User: The target is the ribonuclease VapC from Verrucomicrobiales: MKDLVLVDSSAWVEAGRVGGSPDIIARVEGLISSGLAAMTEPVWMELYQGIRGKREEARLEVTRSLCVWLECDAACWQEAARTARICLRSGANVPFGDVLVHACARRHGVELLEKDRHFAMIAAALRK

The starting binder is a nanobody: EVQLVESGGGLVQPGGSLRLSCAASGRITGVIAGGWYRQAPGKGRELVAGIPGRSDRAGYADSVKGRFTISRDNAKNTLYLQMNSLRPEDTAVYYCAFFLTTPFLVPDEDKAYWGQGTLVTVSS

Here is the predicted structure of the unmutated complex.
Amino acid sequence: MKDLVLVDSSAWVEAGRVGGSPDIIARVEGLISSGLAAMTEPVWMELYQGIRGKREEARLEVTRSLCVWLECDAACWQEAARTARICLRSGANVPFGDVLVHACARRHGVELLEKDRHFAMIAAALRK
Amino acid sequence: EVQLVESGGGLVQPGGSLRLSCAASGRITGVIAGGWYRQAPGKGRELVAGIPGRSDRAGYADSVKGRFTISRDNAKNTLYLQMNSLRPEDTAVYYCAFFLTTPFLVPDEDKAYWGQGTLVTVSS
């Protein structure tokens, strides 16, 4: 539990891409082999919407079942709402899905593994 | 140097059970996960179940959840698939695999050890 890492959809996609980052690939592999990869509702939804057939669907479902599920609950949504407001006031244009994933990682006290510049924008906005 | 030997396939009636075994002949290091795949006639190979190399948190395709159980015995370097409540749709050649890289995101044969397959036929 203390070593869980929430893996954002951008990191999943990078790990499965031809020519993907060796560091992200190695990190995702280590998390899977140790049973420490975590997933949450917005990540699942983003991955699922992109499947193109039964083989991809089955593969994604097995991957989901190997992950520790971190619920994106009401507290996560409330933190995401506060973060989204701060981002808007600072001029940061960040997808609300990334704000939810960021909030879920903070609420569960876990690291977030990602390859998406929007998370740096969120972090910057929160610093003021 | 490592060979995977599958056993336990056969003919079974609908509703029946089979237990597949996959034994590695030598030591395998760096296993990220083990898995069972199946290939029905005229179809591609699809992942059925997976298990992490260092955790017991197994995962399953929706089509087999609640009916199939993957497990491993690290002392014997053996992977198992218990198949219950079998249906004609489960008829396929079943392959075991030990994956040395990202096993569930990239179905790349060159990054795994594969068995030769064992036929499961579910028919009355």
């Amino acid at each position: 539990m203390k070593d869980l890492v929430l893996v954002d959809s951008s990191a999943w996609v990078e790990a499965g891409r031809v020519g993907g980052s060796p560091d992200i690939i190695a990190r995702v592999e280590g998390l899977i082999s140790s049973g420490l990869a975590a997933m949450t509702e917005p990540v699942w939804m983003e991955l699922y919407q992109g499947i193109r057939g039964k083989r991809e669907e089955a593969r994604l479902e097995v991957t989901r079942s190997l992950c520790v599920w971190l619920e994106c609950d009401a507290a996560c949504w409330q933190e995401a709402a506060r973060t989204a407001r701060i981002c808007l006031r600072s001029g940061a244009n960040v997808p609300f899905g990334d704000v939810l994933v960021h909030a879920c990682a903070r609420r569960h006290g876990v690291e977030l593994l990602e390859k998406d510049r929007h998370f740096a924008m969120i972090a910057a906005a929160l610093r003021k | 140097e490592v060979q995977l030997v599958e056993s336990g396939g056969g003919l079974v009636q609908p509703g029946g059970s089979l237990r597949l075994s996959c034994a590695a002949s030598g030591r395998i290091t760096g296993v990220i996960a083990g898995g069972w795949y199946r290939q029905a006639p005229g179809k591609g190979r699809e992942l059925v179940a997976g298990i992490p190399g260092r955790s017991d948190r197994a995962g399953y395709a929706d089509s087999v959840k609640g009916r199939f159980t993957i497990s491993r015995d690290n002392a014997k370097n053996t992977l198992y698939l218990q198949m219950n409540s079998l249906r004609p749709e489960d008829t396929a050649v079943y392959y075991c695999a030990f994956f040395l890289t990202t096993p569930f995101l990239v179905p790349d044969e060159d990054k795994a050890y594969w068995g030769q397959g064992t036929l499961v036929t579910v028919s009355s």

Where does it sit?

Reply: On a mostly helical face, with all structures and outcomes here computed rather than measured. Numbering runs sequentially along each chain, not by an antibody scheme. The binder's CDR2 loop meets target Ser33, Ser34, Leu66 and Val68, and CDR1 touches target Glu29 and Ser33. CDR3 covers a patch around target Trp12, Glu29 and Ile32, while the framework lies against target Glu61 and Val62.

User: What does the binder swap Leu100→Lys do?

Reply: This CDR3 leucine only grazes target Glu29. The swap scores above the start and becomes the reference, the design to beat. Lysine also just grazes Glu29, but binder Glu109 gains a salt bridge to target Arg55, so the benefit may be indirect.

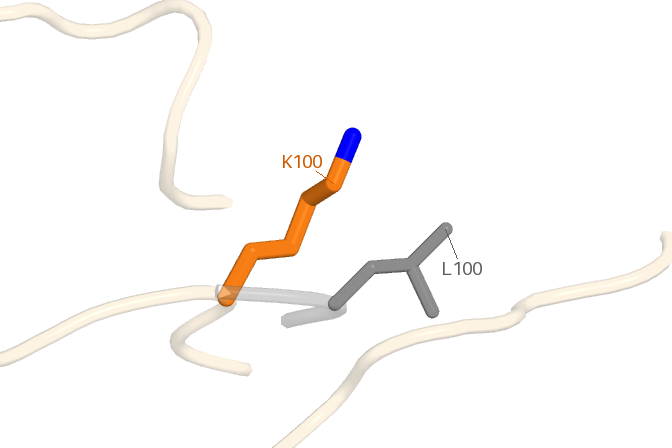
Leu100→Lys has the old side chain in gray and the new in orange; target residues, blue in close-ups, are too distant to appear. Only one of the repeated predictions is pictured each time, with dashes for its possible hydrogen bonds; the text counts only contacts that most of the models share.

User: And Ala58→Val with Leu105→Lys?

Reply: In the reference, CDR2's Ala58 brushes target Ser65, and CDR3's Leu105 rests on target Val13. This step is predicted to weaken binding greatly. Valine makes no lasting contact, lysine lies against target Gly16, and the new salt bridge and a backbone hydrogen bond to target Ser33 disappear. A charge may suit this nonpolar patch poorly, though either swap could be responsible.

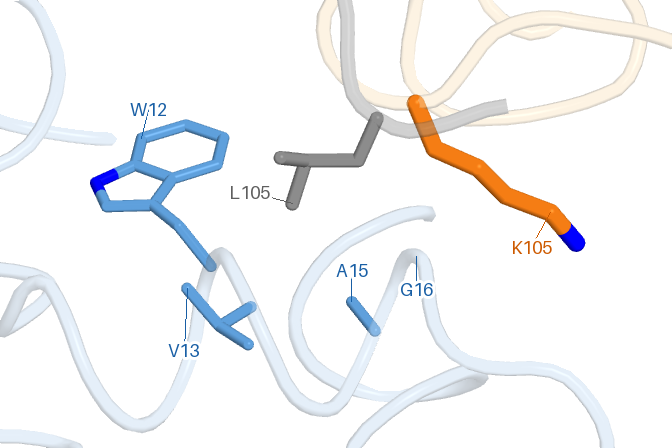
Leu105→Lys is shown with target Trp12, Val13, Ala15 and Gly16.

User: What about Gly50→Leu?

Reply: This CDR2 glycine lightly touches target Ser65 and Leu66. The swap scores below the reference. Leucine packs against target Val62 and Leu66, so the contacts alone do not explain the loss.

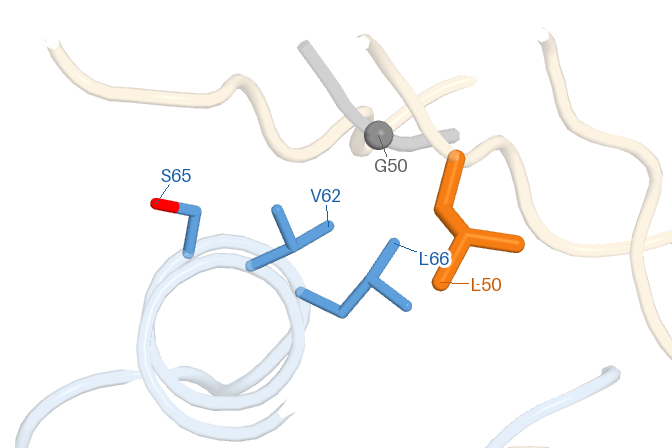
Gly50→Leu appears beside target Val62, Ser65 and Leu66.

User: How do Arg57→Met, Phe104→Glu and Leu105→Tyr fare together?

Reply: CDR2's Arg57 rests on target Val68. In CDR3, Leu105 meets target Val13, and Phe104 nestles among target Trp12, Leu47, Arg59, Leu60 and Thr63. The trio is predicted to destabilize the complex severely. Methionine touches target Gly35 and Val68, but glutamate only skims target Arg59 and tyrosine hardly engages. Losing the ring from a largely hydrophobic pocket is a likely cause, though not an isolated one.

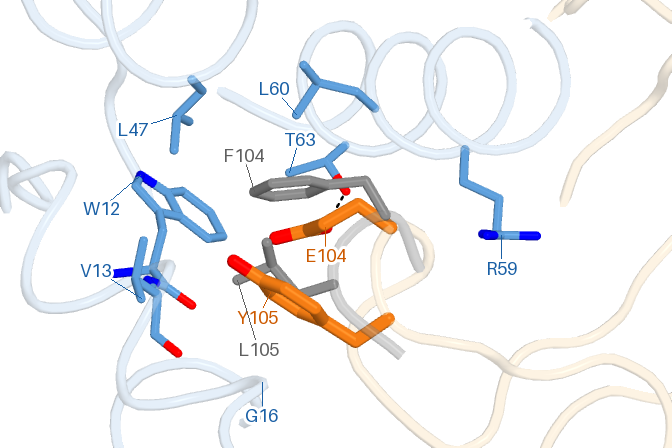
Phe104→Glu and Leu105→Tyr are drawn with target residues including Trp12, Val13, Arg59 and Thr63.

User: And Arg57→Ile alone?

Reply: Replacing the arginine that lies on target Val68 scores about level with the reference, which stays. Isoleucine meets target Gly35 and Leu66, and the binder shifts, gaining framework hydrogen bonds while losing CDR1 packing. These changes may cancel out.

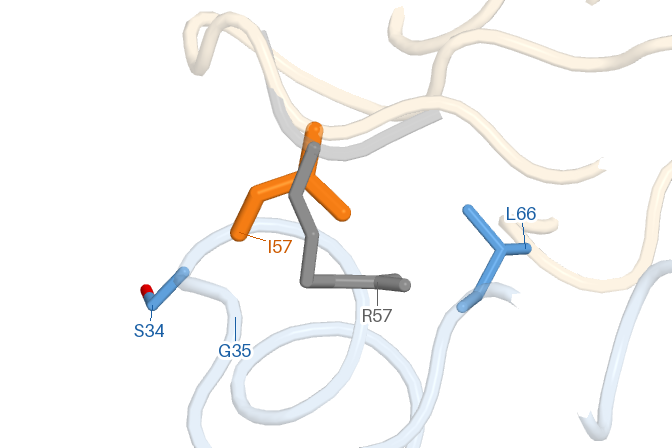
Arg57→Ile is shown near target Ser34, Gly35 and Leu66, with the old binder overlaid on the new pose.

User: What happens with Gly59→Tyr and Thr102→Ser?

Reply: CDR2's Gly59 grazes target Ser65, and CDR3's Thr102 sits against target Ile32. The pair scores far below the reference. Tyrosine presses on Ser65, the new serine keeps only faint contacts, and the salt bridge to target Arg55 passes from binder Glu109 to Asp108. Either the added bulk or threonine's lost methyl group could matter.

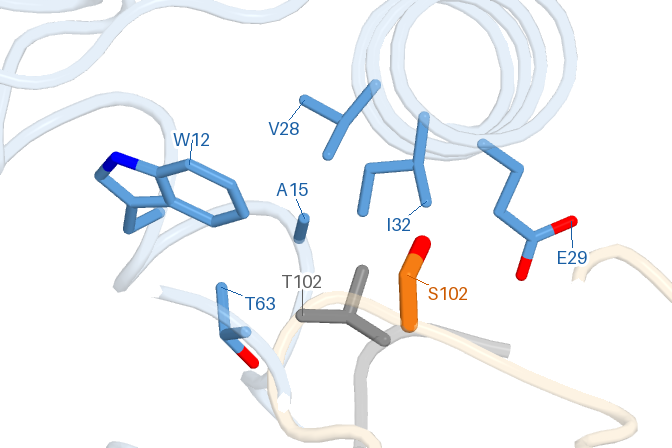
Thr102→Ser appears with target residues including Val28, Glu29 and Ile32.

User: And Ile51→Tyr with Gly59→Asn?

Reply: These CDR2 residues only brush target Leu66 and Ser65, respectively. Together the swaps are predicted to weaken binding. Tyrosine finds no stable partner, asparagine hydrogen-bonds to the Ser65 backbone, and other binder residues lose packing on target Val62, Leu66 and Val68. The new contacts apparently do not repay those losses.

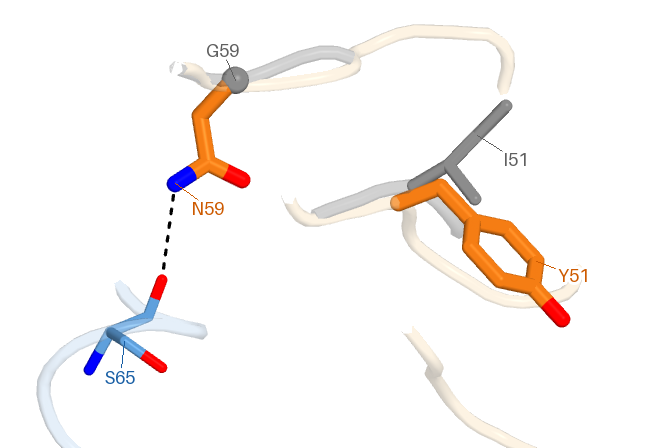
Ile51→Tyr and Gly59→Asn are shown with target Ser65, the old binder overlaid on the new pose.

User: What does Arg57→Tyr do?

Reply: The arginine again starts against target Val68, and this swap scores below the reference. Tyrosine keeps that contact and adds packing and a hydrogen bond at target Cys67. Nothing in these contacts accounts for the drop.

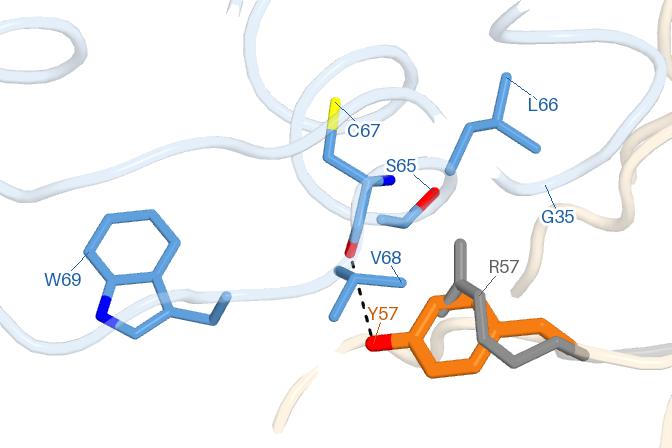
Arg57→Tyr is drawn with target residues including Gly35, Cys67 and Val68.

User: How about Ile51→Val, Ser55→Thr and Leu105→Gln?

Reply: Ile51 skims target Leu66, CDR2's Ser55 meets target Ser34, and Leu105 rests on target Val13. This step is predicted to destabilize the complex greatly. Valine and threonine preserve the old contacts, whereas glutamine leaves Val13 and scarcely reaches target Gly16 and Arg59. That suggests, without proving it, that binder position 105 needs hydrophobic packing.

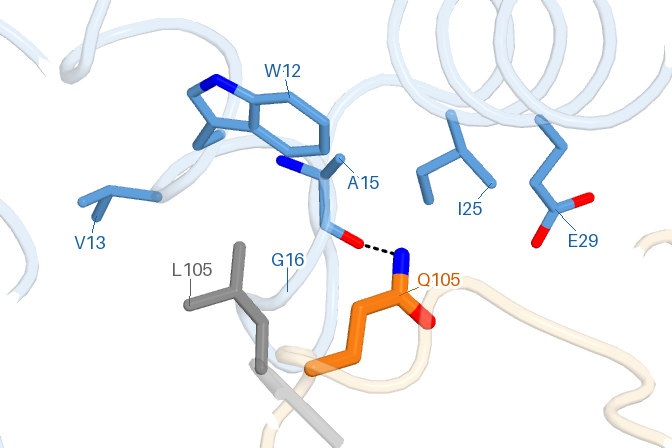
Leu105→Gln appears with target residues including Trp12, Val13 and Gly16.

User: And Gly59→Ala by itself?

Reply: The glycine has only a glancing contact with target Ser65. Alanine scores far below the reference, although it packs against that serine. Since every step replacing this glycine loses ground, the position may need its backbone freedom or its lack of a side chain.

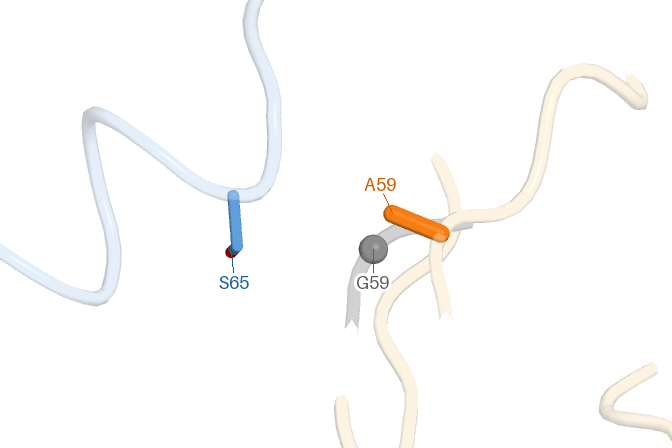
Gly59→Ala is shown beside target Ser65.

User: What of Pro52→Met, Ser55→Leu and Leu105→Ile?

Reply: CDR2's Pro52 touches target Ser33, Gly35 and Leu66, while Ser55 meets target Ser34 and Leu105 target Val13. Predicted binding is essentially unchanged, so the reference stays. In a shifted pose, methionine lies on target Ile32 and Ser33, the new leucine has no firm contact, and isoleucine reaches target Ala15, Val28 and Ile32. Fresh contacts may offset the CDR1 packing that is lost.

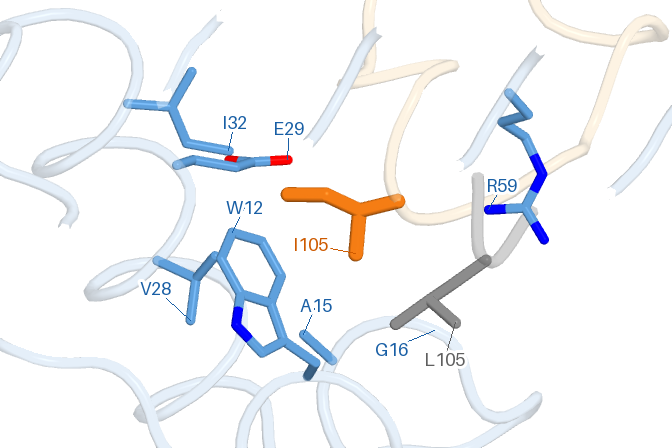
Leu105→Ile is drawn with target residues including Ala15, Val28 and Ile32.

User: And Pro52→Ala with Val106→Pro?

Reply: Pro52 sits against target Ser33, Gly35 and Leu66, and CDR3's Val106 grazes target Gly16 and Arg59. The pair is predicted to stabilize the complex and joins Lys100 in the new reference. Alanine retains only Ser33, and proline brushes Arg59. The binder resettles, bringing its Leu47 onto target Arg59 and its Arg57 onto target Gly35 and Leu66. A smaller CDR2 residue or a stiffer CDR3 might permit this fit.

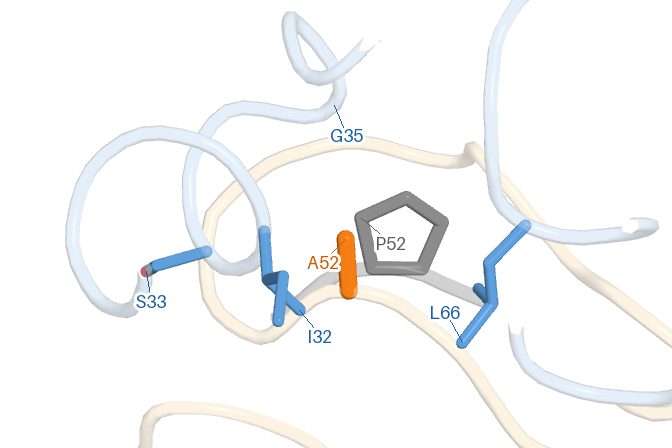
Pro52→Ala appears with target Ile32, Ser33, Gly35 and Leu66.

User: What does Thr102→Ile do?

Reply: The threonine now packs against target Glu29 and makes a backbone hydrogen bond with it. Isoleucine scores below the reference. It touches target Trp12, Val28 and Glu29 but lacks the hydrogen bond, a loss that may outweigh the extra packing in this setting.

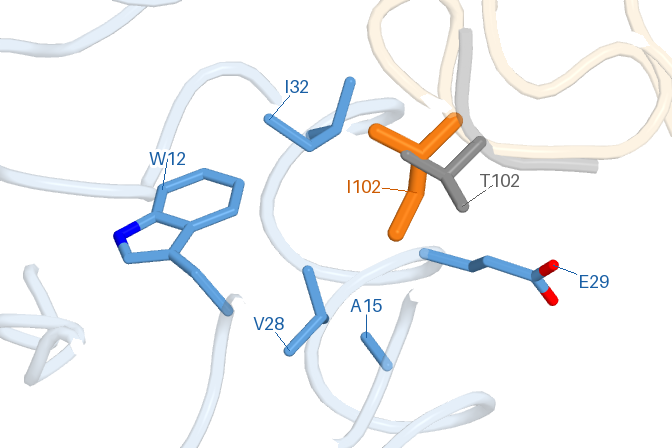
Thr102→Ile is shown with target Trp12, Ala15, Val28, Glu29 and Ile32.

User: And Arg54→Gly with Ser55→Gly?

Reply: CDR2's Arg54 hydrogen-bonds to target Ser33, including backbone to backbone, while Ser55 skims target Ser33 through Gly35. The swaps are predicted to weaken binding sharply. Both glycines are nearly out of contact, and the framework loses a hydrogen bond to target Ser65 and a salt bridge to target Arg64. The loop plausibly becomes too flexible to hold its place.

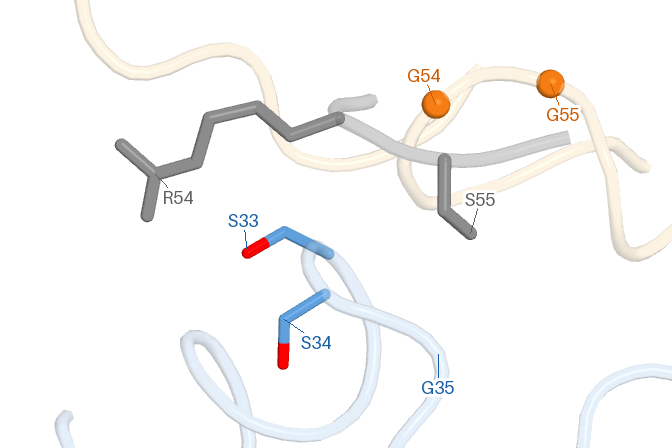
Arg54→Gly and Ser55→Gly are drawn with target Ser33, Ser34 and Gly35.

User: What about Arg54→Lys, Thr102→Ile and Phe104→Tyr?

Reply: Arg54 bonds to target Ser33, Thr102 bonds to target Glu29, and Phe104 lies against target Trp12, Val28 and Thr63. This combination scores above the reference and replaces it. Lysine keeps the backbone bond to Ser33, and isoleucine packs against target Trp12, Val28, Glu29 and Ile32. Tyrosine meets target Trp12, Leu60 and Thr63, with backbone hydrogen bonds to target Arg59 and Thr63. Since Thr102→Ile alone loses ground, its companions probably either compensate for it or change how it fits.

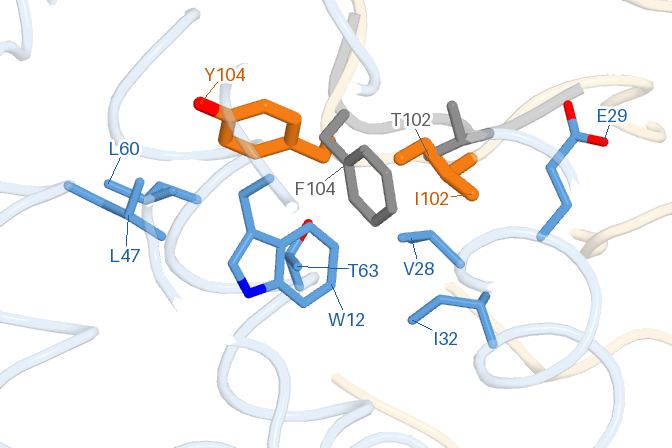
Thr102→Ile and Phe104→Tyr appear with target residues including Trp12, Val28, Leu60 and Thr63.

User: Which design is best overall?

Reply: The one carrying Pro52→Ala, Arg54→Lys, Leu100→Lys, Thr102→Ile, Phe104→Tyr and Val106→Pro, which scores far above the start and has a confidently predicted interface. Its sequence is: EVQLVESGGGLVQPGGSLRLSCAASGRITGVIAGGWYRQAPGKGRELVAGIAGKSDRAGYADSVKGRFTISRDNAKNTLYLQMNSLRPEDTAVYYCAFFKTIPYLPPDEDKAYWGQGTLVTVSS

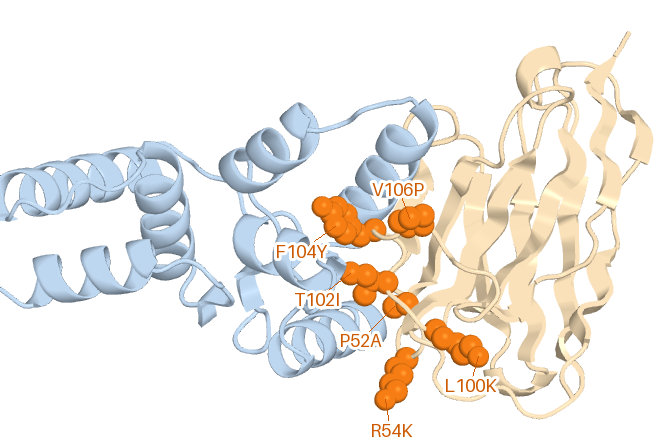
The whole complex shows the target in pale blue and the binder in pale orange, with side chains changed from the start as orange spheres.

User: What does this target want from a binder?

Reply: The predictions favor a CDR3 that covers the hydrophobic patch around target Trp12, with an aromatic ring at binder position 104 and an aliphatic side chain at 105. Isoleucine at 102 is favored only alongside binder Lys54 and Tyr104. Binder Lys100 helps alone, and Ala52 and Pro106 as a pair.

In CDR2, they favor backbone hydrogen bonds from positions 53 and 54 to target Ser33, with lysine or arginine at 54. Binder Arg57 lies across target Gly35, Leu66 and Val68 and bonds to the nearby backbone; isoleucine is tolerated there, while tyrosine is disfavored. The framework adds Leu47 against target Arg59 and Val62, and a salt bridge from its Asp62 to target Arg64.

They argue against enlarging binder Gly50 or Gly59 and against paired glycines at 54 and 55. Less certainly, since those swaps come in groups, they also disfavor a charge at 104 and polar side chains at 105.